The target is a PrcB family protease complex subunit from Thermoactinomycetaceae, possibly a single domain of it: MSSQRQRSFEPKFRIISLKEQKKLPLSVTEWVHERKTVRGVSEYRRNKYSYLMISLGSRPNPGYRLELVKVETGRKETAVFVEEKFPLPGRMYPQVVVYPYLLAEVRGPVQVCLIRPDQSVVPFS

The starting design is a 70-residue minibinder: QEYLSDEEIKEYLERLVKKFGGDFNKALKRAISLDFGGIDDVKFEKKFKSIEEALEEARKFKEEYEKYLQ

This is the structural model for those sequences.
């Protein structure tokens, strides 16, 4: 088996910041724009990796956010844990619809789990 | 949490303006949508005629929106 010299330390799951997202090919950013409106996990396959998007779907104001909590890399798959953050009581938010999402570069199988407010963990759906 | 620098916003806007055939308003709306957590219903009553006008509006939007991100 020939060795891969390039990018040999690439993680199986890496969040792509908004800054990096603006530099991606427009085909990817257009896919994000179109697919972020549907709650769920979406995948855009490339040769050696995929883009993975975790989306909440539509929310009524920017106080709703999706956050990465932790990543557990296993031999067979990577478990990704996310949490929805809710608007703070009494705080004012602009009345604009948002589509909170996370975008990641992934290698291999990924399972996405949601941590609920009561701290229970369920598959993200 | 780190948003784009002015130069990065300009580069991204230039790519979008080219894609949308010189439509600065559509380009700005798309850039805002991606940059600020998927905001899609922003409306601009002014029709922008240059990249500089669109870029200035992007800066103003970022400044006002940052008040809500704390």
């Amino acid at each position: 088996m020939s060795s891969q010299r390039q990018r040999s330390f690439e993680p199986k799951f890496r969040i792509i910041s908004l800054k990096e997202q603006k530099k991606l090919p427009l085909s990817v950013t257009e896919w994000v724009h179109e697919r972020k409106t549907v709650r769920g996990v979406s995948e855009y396959r490339r040769n050696k990796y995929s883009y993975l998007m975790i989306s909440l779907g539509s929310r009524p104001n920017p106080g709703y956010r999706l956050e990465l909590v932790k990543v557990e890399t296993g031999r067979k798959e990577t478990a990704v844990f996310v949490e929805e953050k809710f608007p703070l009581p009494g705080r004012m938010y602009p009345q604009v619809v948002v589509y909170p999402y996370l975008l990641a570069e992934v290698r291999g199988p990924v399972q996405v789990c949601l941590i609920r407010p009561d701290q229970s963990v369920v598959p993200f759906s | 949490q780190e948003y784009l620098s002015d130069e990065e916003i300009k580069e991204y806007l230039e790519r979008l303006v080219k894609k949308f055939g010189g439509d600065f308003n559509k380009a700005l709306k798309r850039a805002i949508s991606l940059d600020f957590g998927g905001i899609d219903d922003v409306k601009f009553e002014k029709k922008f005629k240059s990249i500089e006008e669109a870029l200035e509006e992007a800066r103003k939007f970022k400044e006002e929106y940052e008040k809500y991100l704390q």

The binder's first two helices face a helical stretch of the target around Lys22, Leu26, Glu30 and His33. Its following loop meets target Val96 to Tyr99, and its C-terminal end reaches target Pro62 and Pro94. Every structure and binding effect here is computed, not measured. Each variant mutates the reference, the best design so far.

Problem: In helix 1, binder Tyr12 rests against target Lys22. Should p.Tyr12His be avoided?

Solution: Yes, predicted binding drops, and no reliable pose emerges. The smaller, more polar ring may cover the lysine's hydrocarbon stem less well.

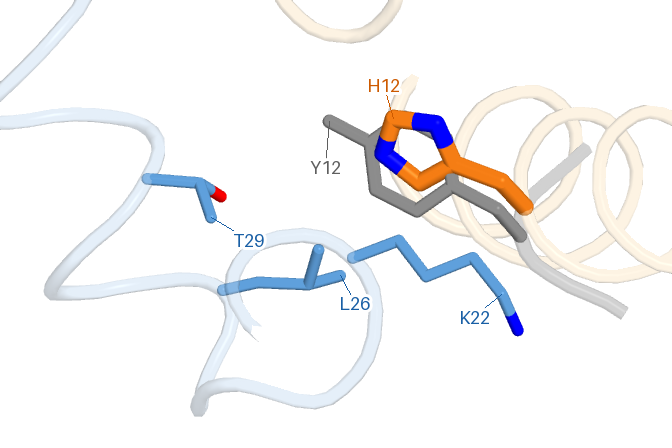
Binder p.Tyr12His near target Lys22, Leu26 and Thr29, with the old side chain gray, the new one orange and target residues blue. The close-ups each come from a single predicted structure, whose polar contacts are dashed; the description keeps to bonds found in a majority of the models.

Problem: In helix 3, binder Tyr68 lies against target Tyr93 and Pro94. Is p.Tyr68Phe likely to make the binder stickier?

Solution: No, binding is likely unchanged. Phenylalanine keeps the same partners, suggesting that the hydroxyl is dispensable. The reference stays.

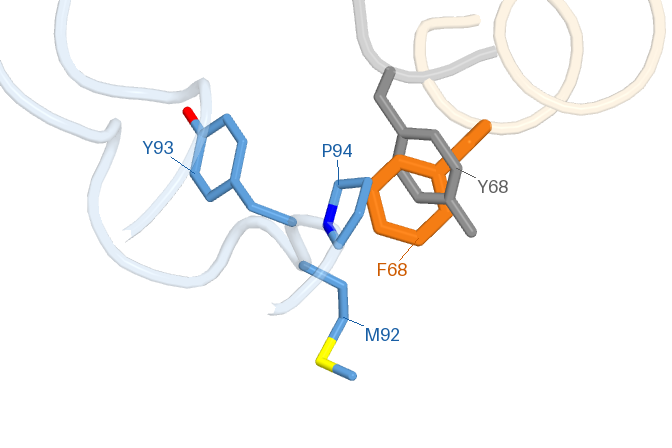
Binder p.Tyr68Phe near target Met92, Tyr93 and Pro94.

Problem: Binder Tyr65, also in helix 3, contacts target Pro62. Does p.Tyr65Phe weaken binding?

Solution: No, modelled binding is about the same. The ring holds Pro62 and also reaches target Pro94, but without a clear benefit, so tyrosine remains.

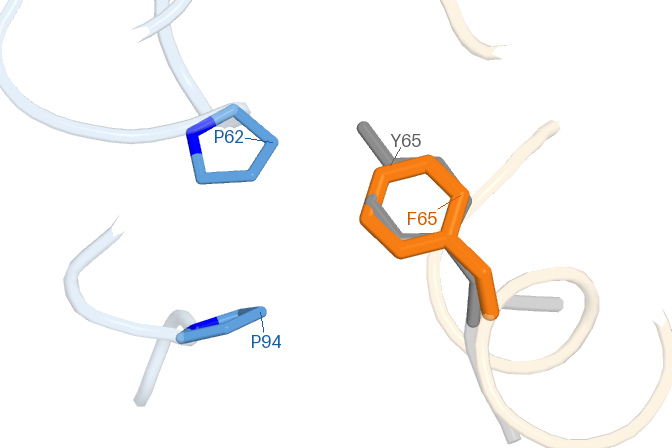
Binder p.Tyr65Phe near target Pro62 and Pro94.

Problem: In helix 2, binder Arg30 forms a salt bridge with target Glu30, and both hydrogen-bonds to and leans on target His33. Would p.Arg30Pro make the binder better?

Solution: Probably not; it looks worse, and the model finds no dependable pose. Proline removes the charge and tends to disrupt helices, either of which could be responsible.

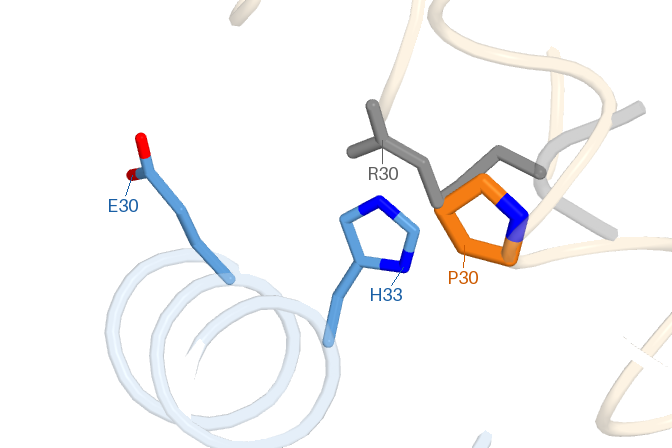
Binder p.Arg30Pro near target Glu30 and His33.

Problem: Binder Asp35, in helix 2, sits against target Lys22 and pairs with its charge. Should p.Asp35Gln be avoided?

Solution: Not necessarily; it is predicted to be neutral. Glutamine only grazes target Leu18, but binder Glu11 takes up a salt bridge with Lys22, perhaps compensating. Aspartate stays.

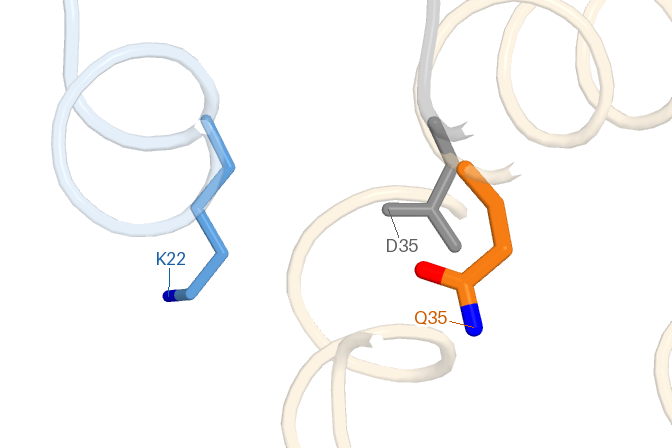
Binder p.Asp35Gln near target Lys22.

Problem: In helix 1, binder Lys19 lies across target Leu26 and Glu30. Is p.Lys19Trp likely to make the binder stickier?

Solution: Yes, likely stickier, and this variant becomes the reference. Tryptophan keeps Leu26 and gives up Glu30, while binder Leu34 gains contact with target Gln21. A broad indole plausibly buries the leucine better than a flexible lysine does.

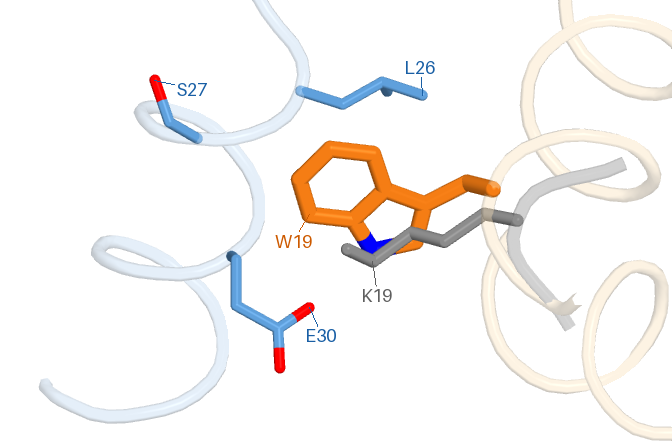
Binder p.Lys19Trp near target Leu26, Ser27 and Glu30.

Problem: Binder Gly37, in the loop after helix 2, forms a backbone-to-backbone hydrogen bond with target Tyr99. Does p.Gly37Lys weaken binding?

Solution: No, computed binding hardly moves. Lysine merely brushes target Val98, Tyr99 and Pro100, and the backbone bond is no longer seen. The mutation is not kept.

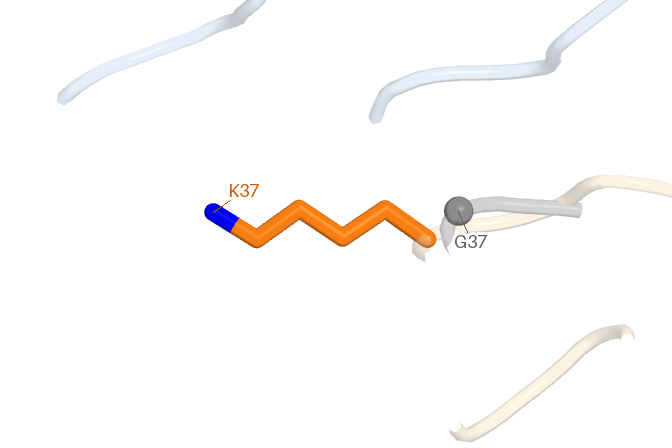
Binder p.Gly37Lys, with no target residue close enough to be drawn.

Problem: In the current reference, binder Glu8 of helix 1 forms a salt bridge with target Lys23. Would p.Glu8Tyr make the binder better?

Solution: Probably not; it looks unchanged. Tyrosine settles against target Lys19 and Lys22 while binder Leu4 loses them, apparently an even trade. Glutamate remains.

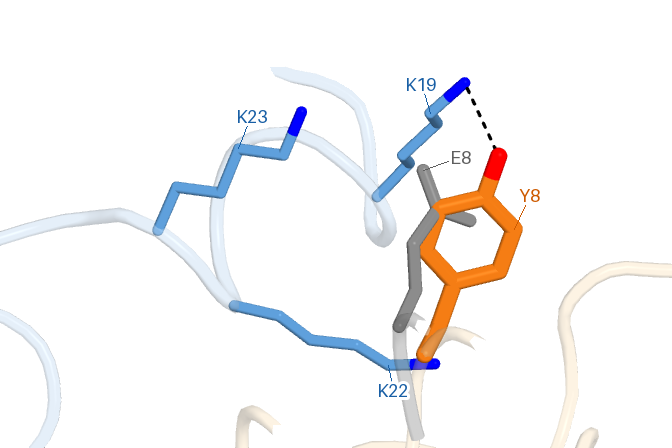
Binder p.Glu8Tyr near target Lys19, Lys22 and Lys23.

Problem: Binder loop residue Asp40 forms a salt bridge with target Lys36 and contacts target Tyr99. Should p.Asp40Glu be avoided?

Solution: Not necessarily; the prediction is neutral, and the reference stays. Glutamate preserves both interactions and adds a hydrogen bond to target His33, so either acid length seems to fit.

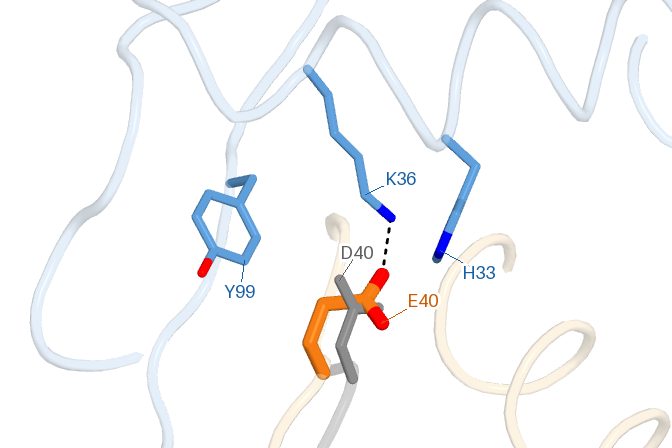
Binder p.Asp40Glu near target His33, Lys36 and Tyr99.

Problem: In the binder's tail, the backbone of Leu69 hydrogen-bonds to target Arg91. Is p.Leu69Phe likely to make the binder stickier?

Solution: Yes, it is expected to be stickier, and it joins p.Lys19Trp in the reference. Phenylalanine takes over target Pro62 from binder Tyr65, and the Arg91 bond passes to the backbone of binder Lys67. Aromatic faces stack well on proline, which may seat the tail better.

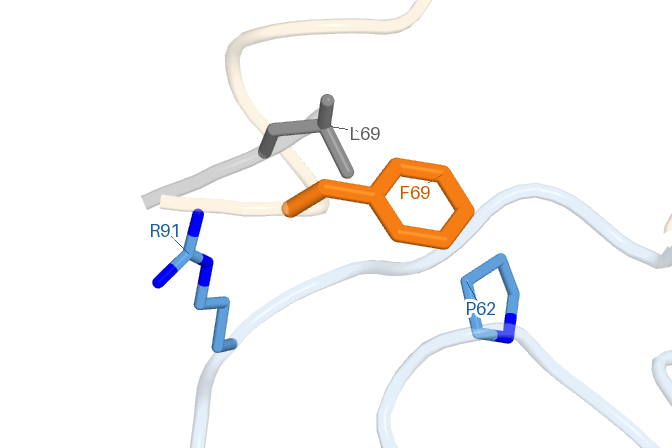
Binder p.Leu69Phe near target Pro62 and Arg91.

Problem: At the binder's N-terminal end, Glu2 hydrogen-bonds to target Ser17 and touches target Lys19. Does p.Glu2Gly weaken binding?

Solution: No, predicted binding is about the same. Glycine makes no lasting contact, suggesting that these peripheral interactions contribute little. The reference stays.

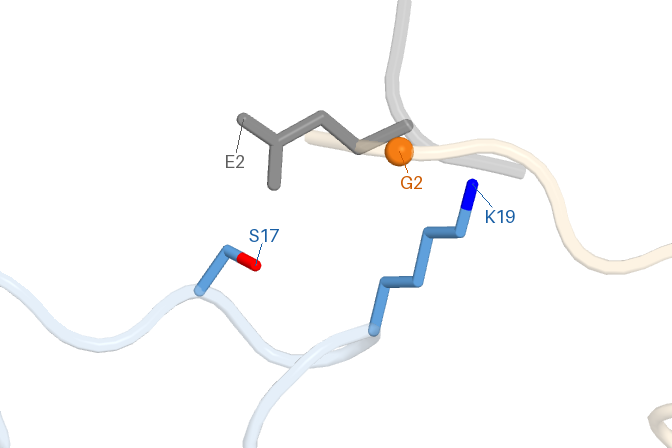
Binder p.Glu2Gly near target Ser17 and Lys19.

Problem: Binder Asp40 still pairs with target Lys36 and lies against target Tyr99. Would p.Asp40Ile make the binder better?

Solution: Probably not; it looks worse. Isoleucine contacts target Val96 instead of either partner. Since glutamate is tolerated, the missing negative charge is a likely cause.

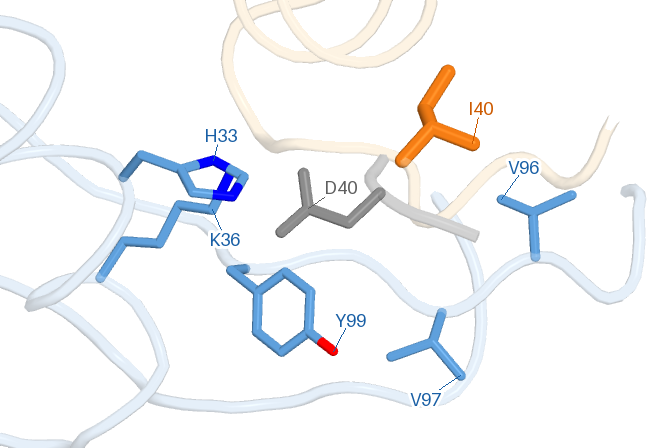
Binder p.Asp40Ile near target His33, Lys36, Val96, Val97 and Tyr99.

Problem: In helix 1, binder Arg15 hydrogen-bonds to the backbone of target Lys22 and Leu24 and lies along target Leu26. Should p.Arg15Trp be avoided?

Solution: Yes, predicted binding drops sharply, and no trustworthy pose remains. Arginine's guanidinium can donate hydrogen bonds to neighboring backbone carbonyls, an arrangement that a bulky indole probably cannot reproduce.

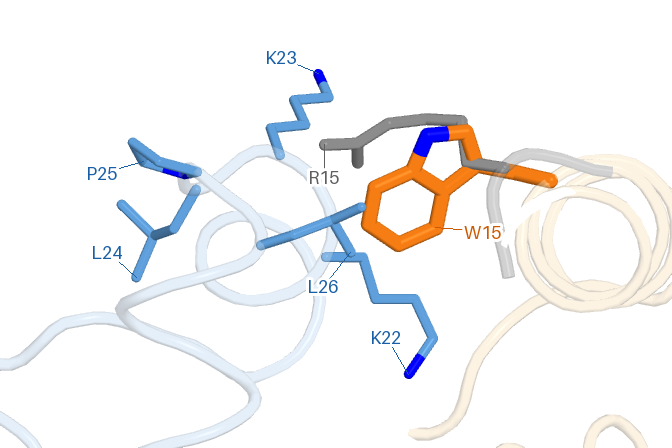
Binder p.Arg15Trp near target Lys22, Lys23, Leu24, Pro25 and Leu26.

Problem: Binder Phe20, in helix 1, only skims target Glu30. Is p.Phe20Trp likely to make the binder stickier?

Solution: No, likely far less sticky. Tryptophan presses against Glu30, binder Trp19 loses its contact with target Ser27, and the backbone bond to target Tyr99 shifts from binder Gly37 to Gly38. Crowding may be involved, but the contacts do not explain so large a loss.

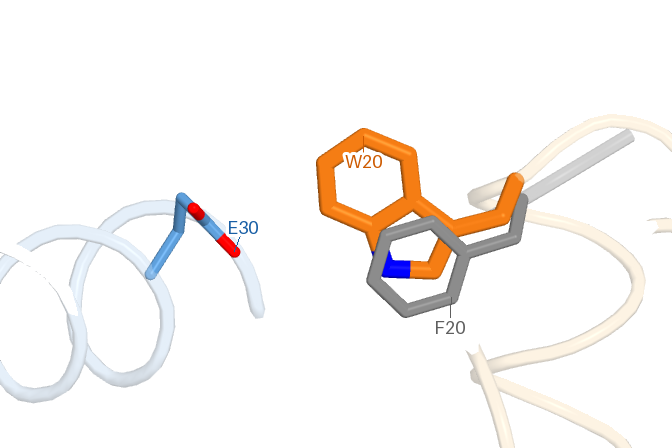
Binder p.Phe20Trp near target Glu30.

Problem: Binder Gly37 still bonds to the backbone of target Tyr99, in a reference now carrying p.Lys19Trp+p.Leu69Phe. Does p.Gly37Lys weaken this binder?

Solution: No, it is predicted to bind far more strongly and becomes the reference. Lysine retains the Tyr99 bond, lies against target Leu18 and Tyr101, and hydrogen-bonds to the Tyr101 backbone. Binder Ile39 also gains a backbone bond with target Val97.

The same mutation looks neutral without p.Leu69Phe. The altered tail may help the loop settle where lysine can reach these partners, though that link is an inference.

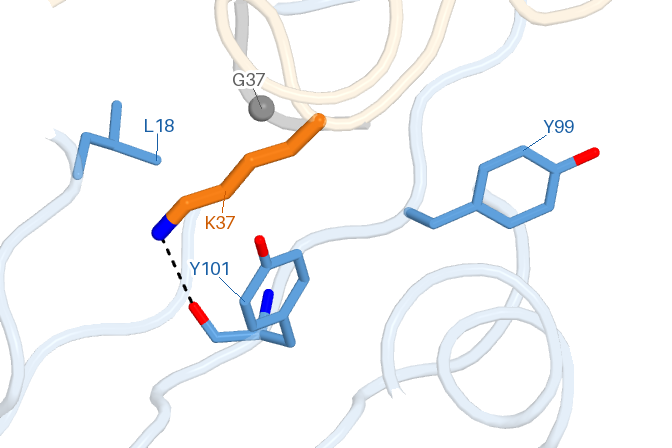
Binder p.Gly37Lys near target Leu18, Tyr99 and Tyr101.

Problem: Binder Tyr12 continues to cover target Lys22. Would p.Tyr12Gly make the binder better?

Solution: Probably not; it looks much worse. Glycine scarcely reaches Lys22, and binder Leu16 and Trp19 lose target Leu26 and Ser27, respectively. Together with the histidine result, this suggests a need for a large ring, although glycine may also loosen the helix.

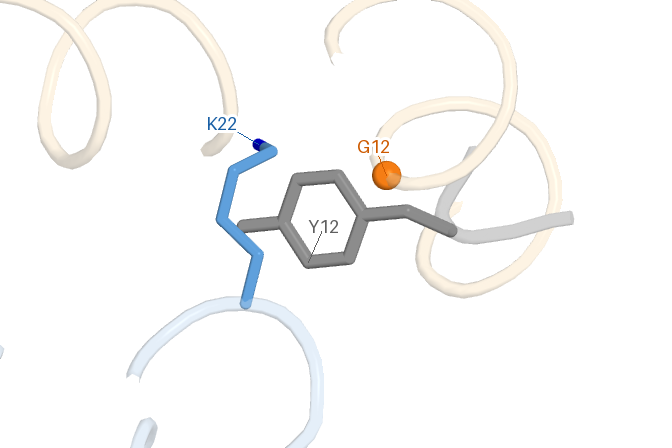
Binder p.Tyr12Gly near target Lys22.

Problem: Binder Tyr68 now rests on target Pro94. Should p.Tyr68Arg be avoided?

Solution: Yes, computed binding falls steeply. Arginine finds no stable partner, and the backbone bond from binder Ile39 to target Val97 disappears. Since phenylalanine is tolerated, the aromatic ring is probably what matters.

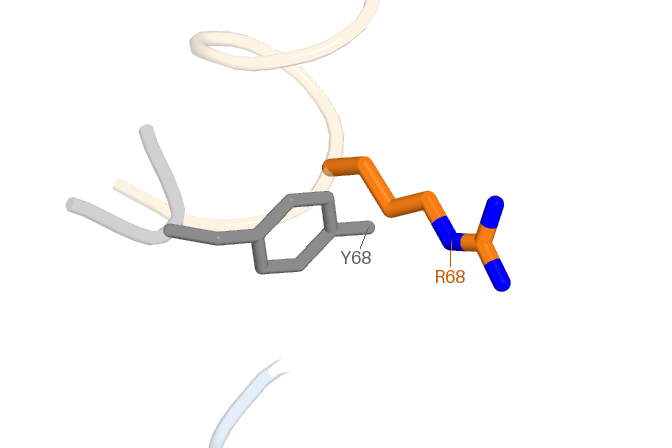
Binder p.Tyr68Arg, with the old binder overlaid on the new pose and no target residue close enough to be drawn.

The best design overall carries p.Lys19Trp+p.Gly37Lys+p.Leu69Phe and is predicted to bind far better than the start, with a confidently modelled interface: QEYLSDEEIKEYLERLVKWFGGDFNKALKRAISLDFKGIDDVKFEKKFKSIEEALEEARKFKEEYEKYFQ

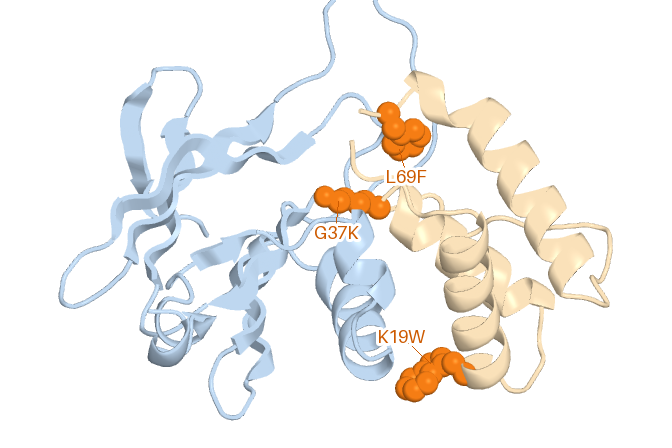
The final complex, with the target pale blue, the binder pale orange and the changed side chains as orange spheres.

Along the target's helical stretch, the predictions favor binder Tyr12 over target Lys22, binder Arg15 bonded to the target backbone, and binder Trp19 over target Leu26. They also favor binder Arg30 opposite target Glu30, and an acid at binder position 40 for target Lys36.

Elsewhere, they favor aromatic rings at binder positions 68 and 69, against target Pro94 and Pro62. With Phe69 present, they favor binder Lys37 reaching target Leu18 and Tyr101 while the loop pairs with the backbone of target Val97 and Tyr99.

Binder positions 2, 8, 35 and 65 tolerate the substitutions tried. The predictions argue against shrinking binder Tyr12, putting tryptophan at 15 or 20, placing proline at 30, removing the charge at 40, or replacing the ring at 68 with arginine.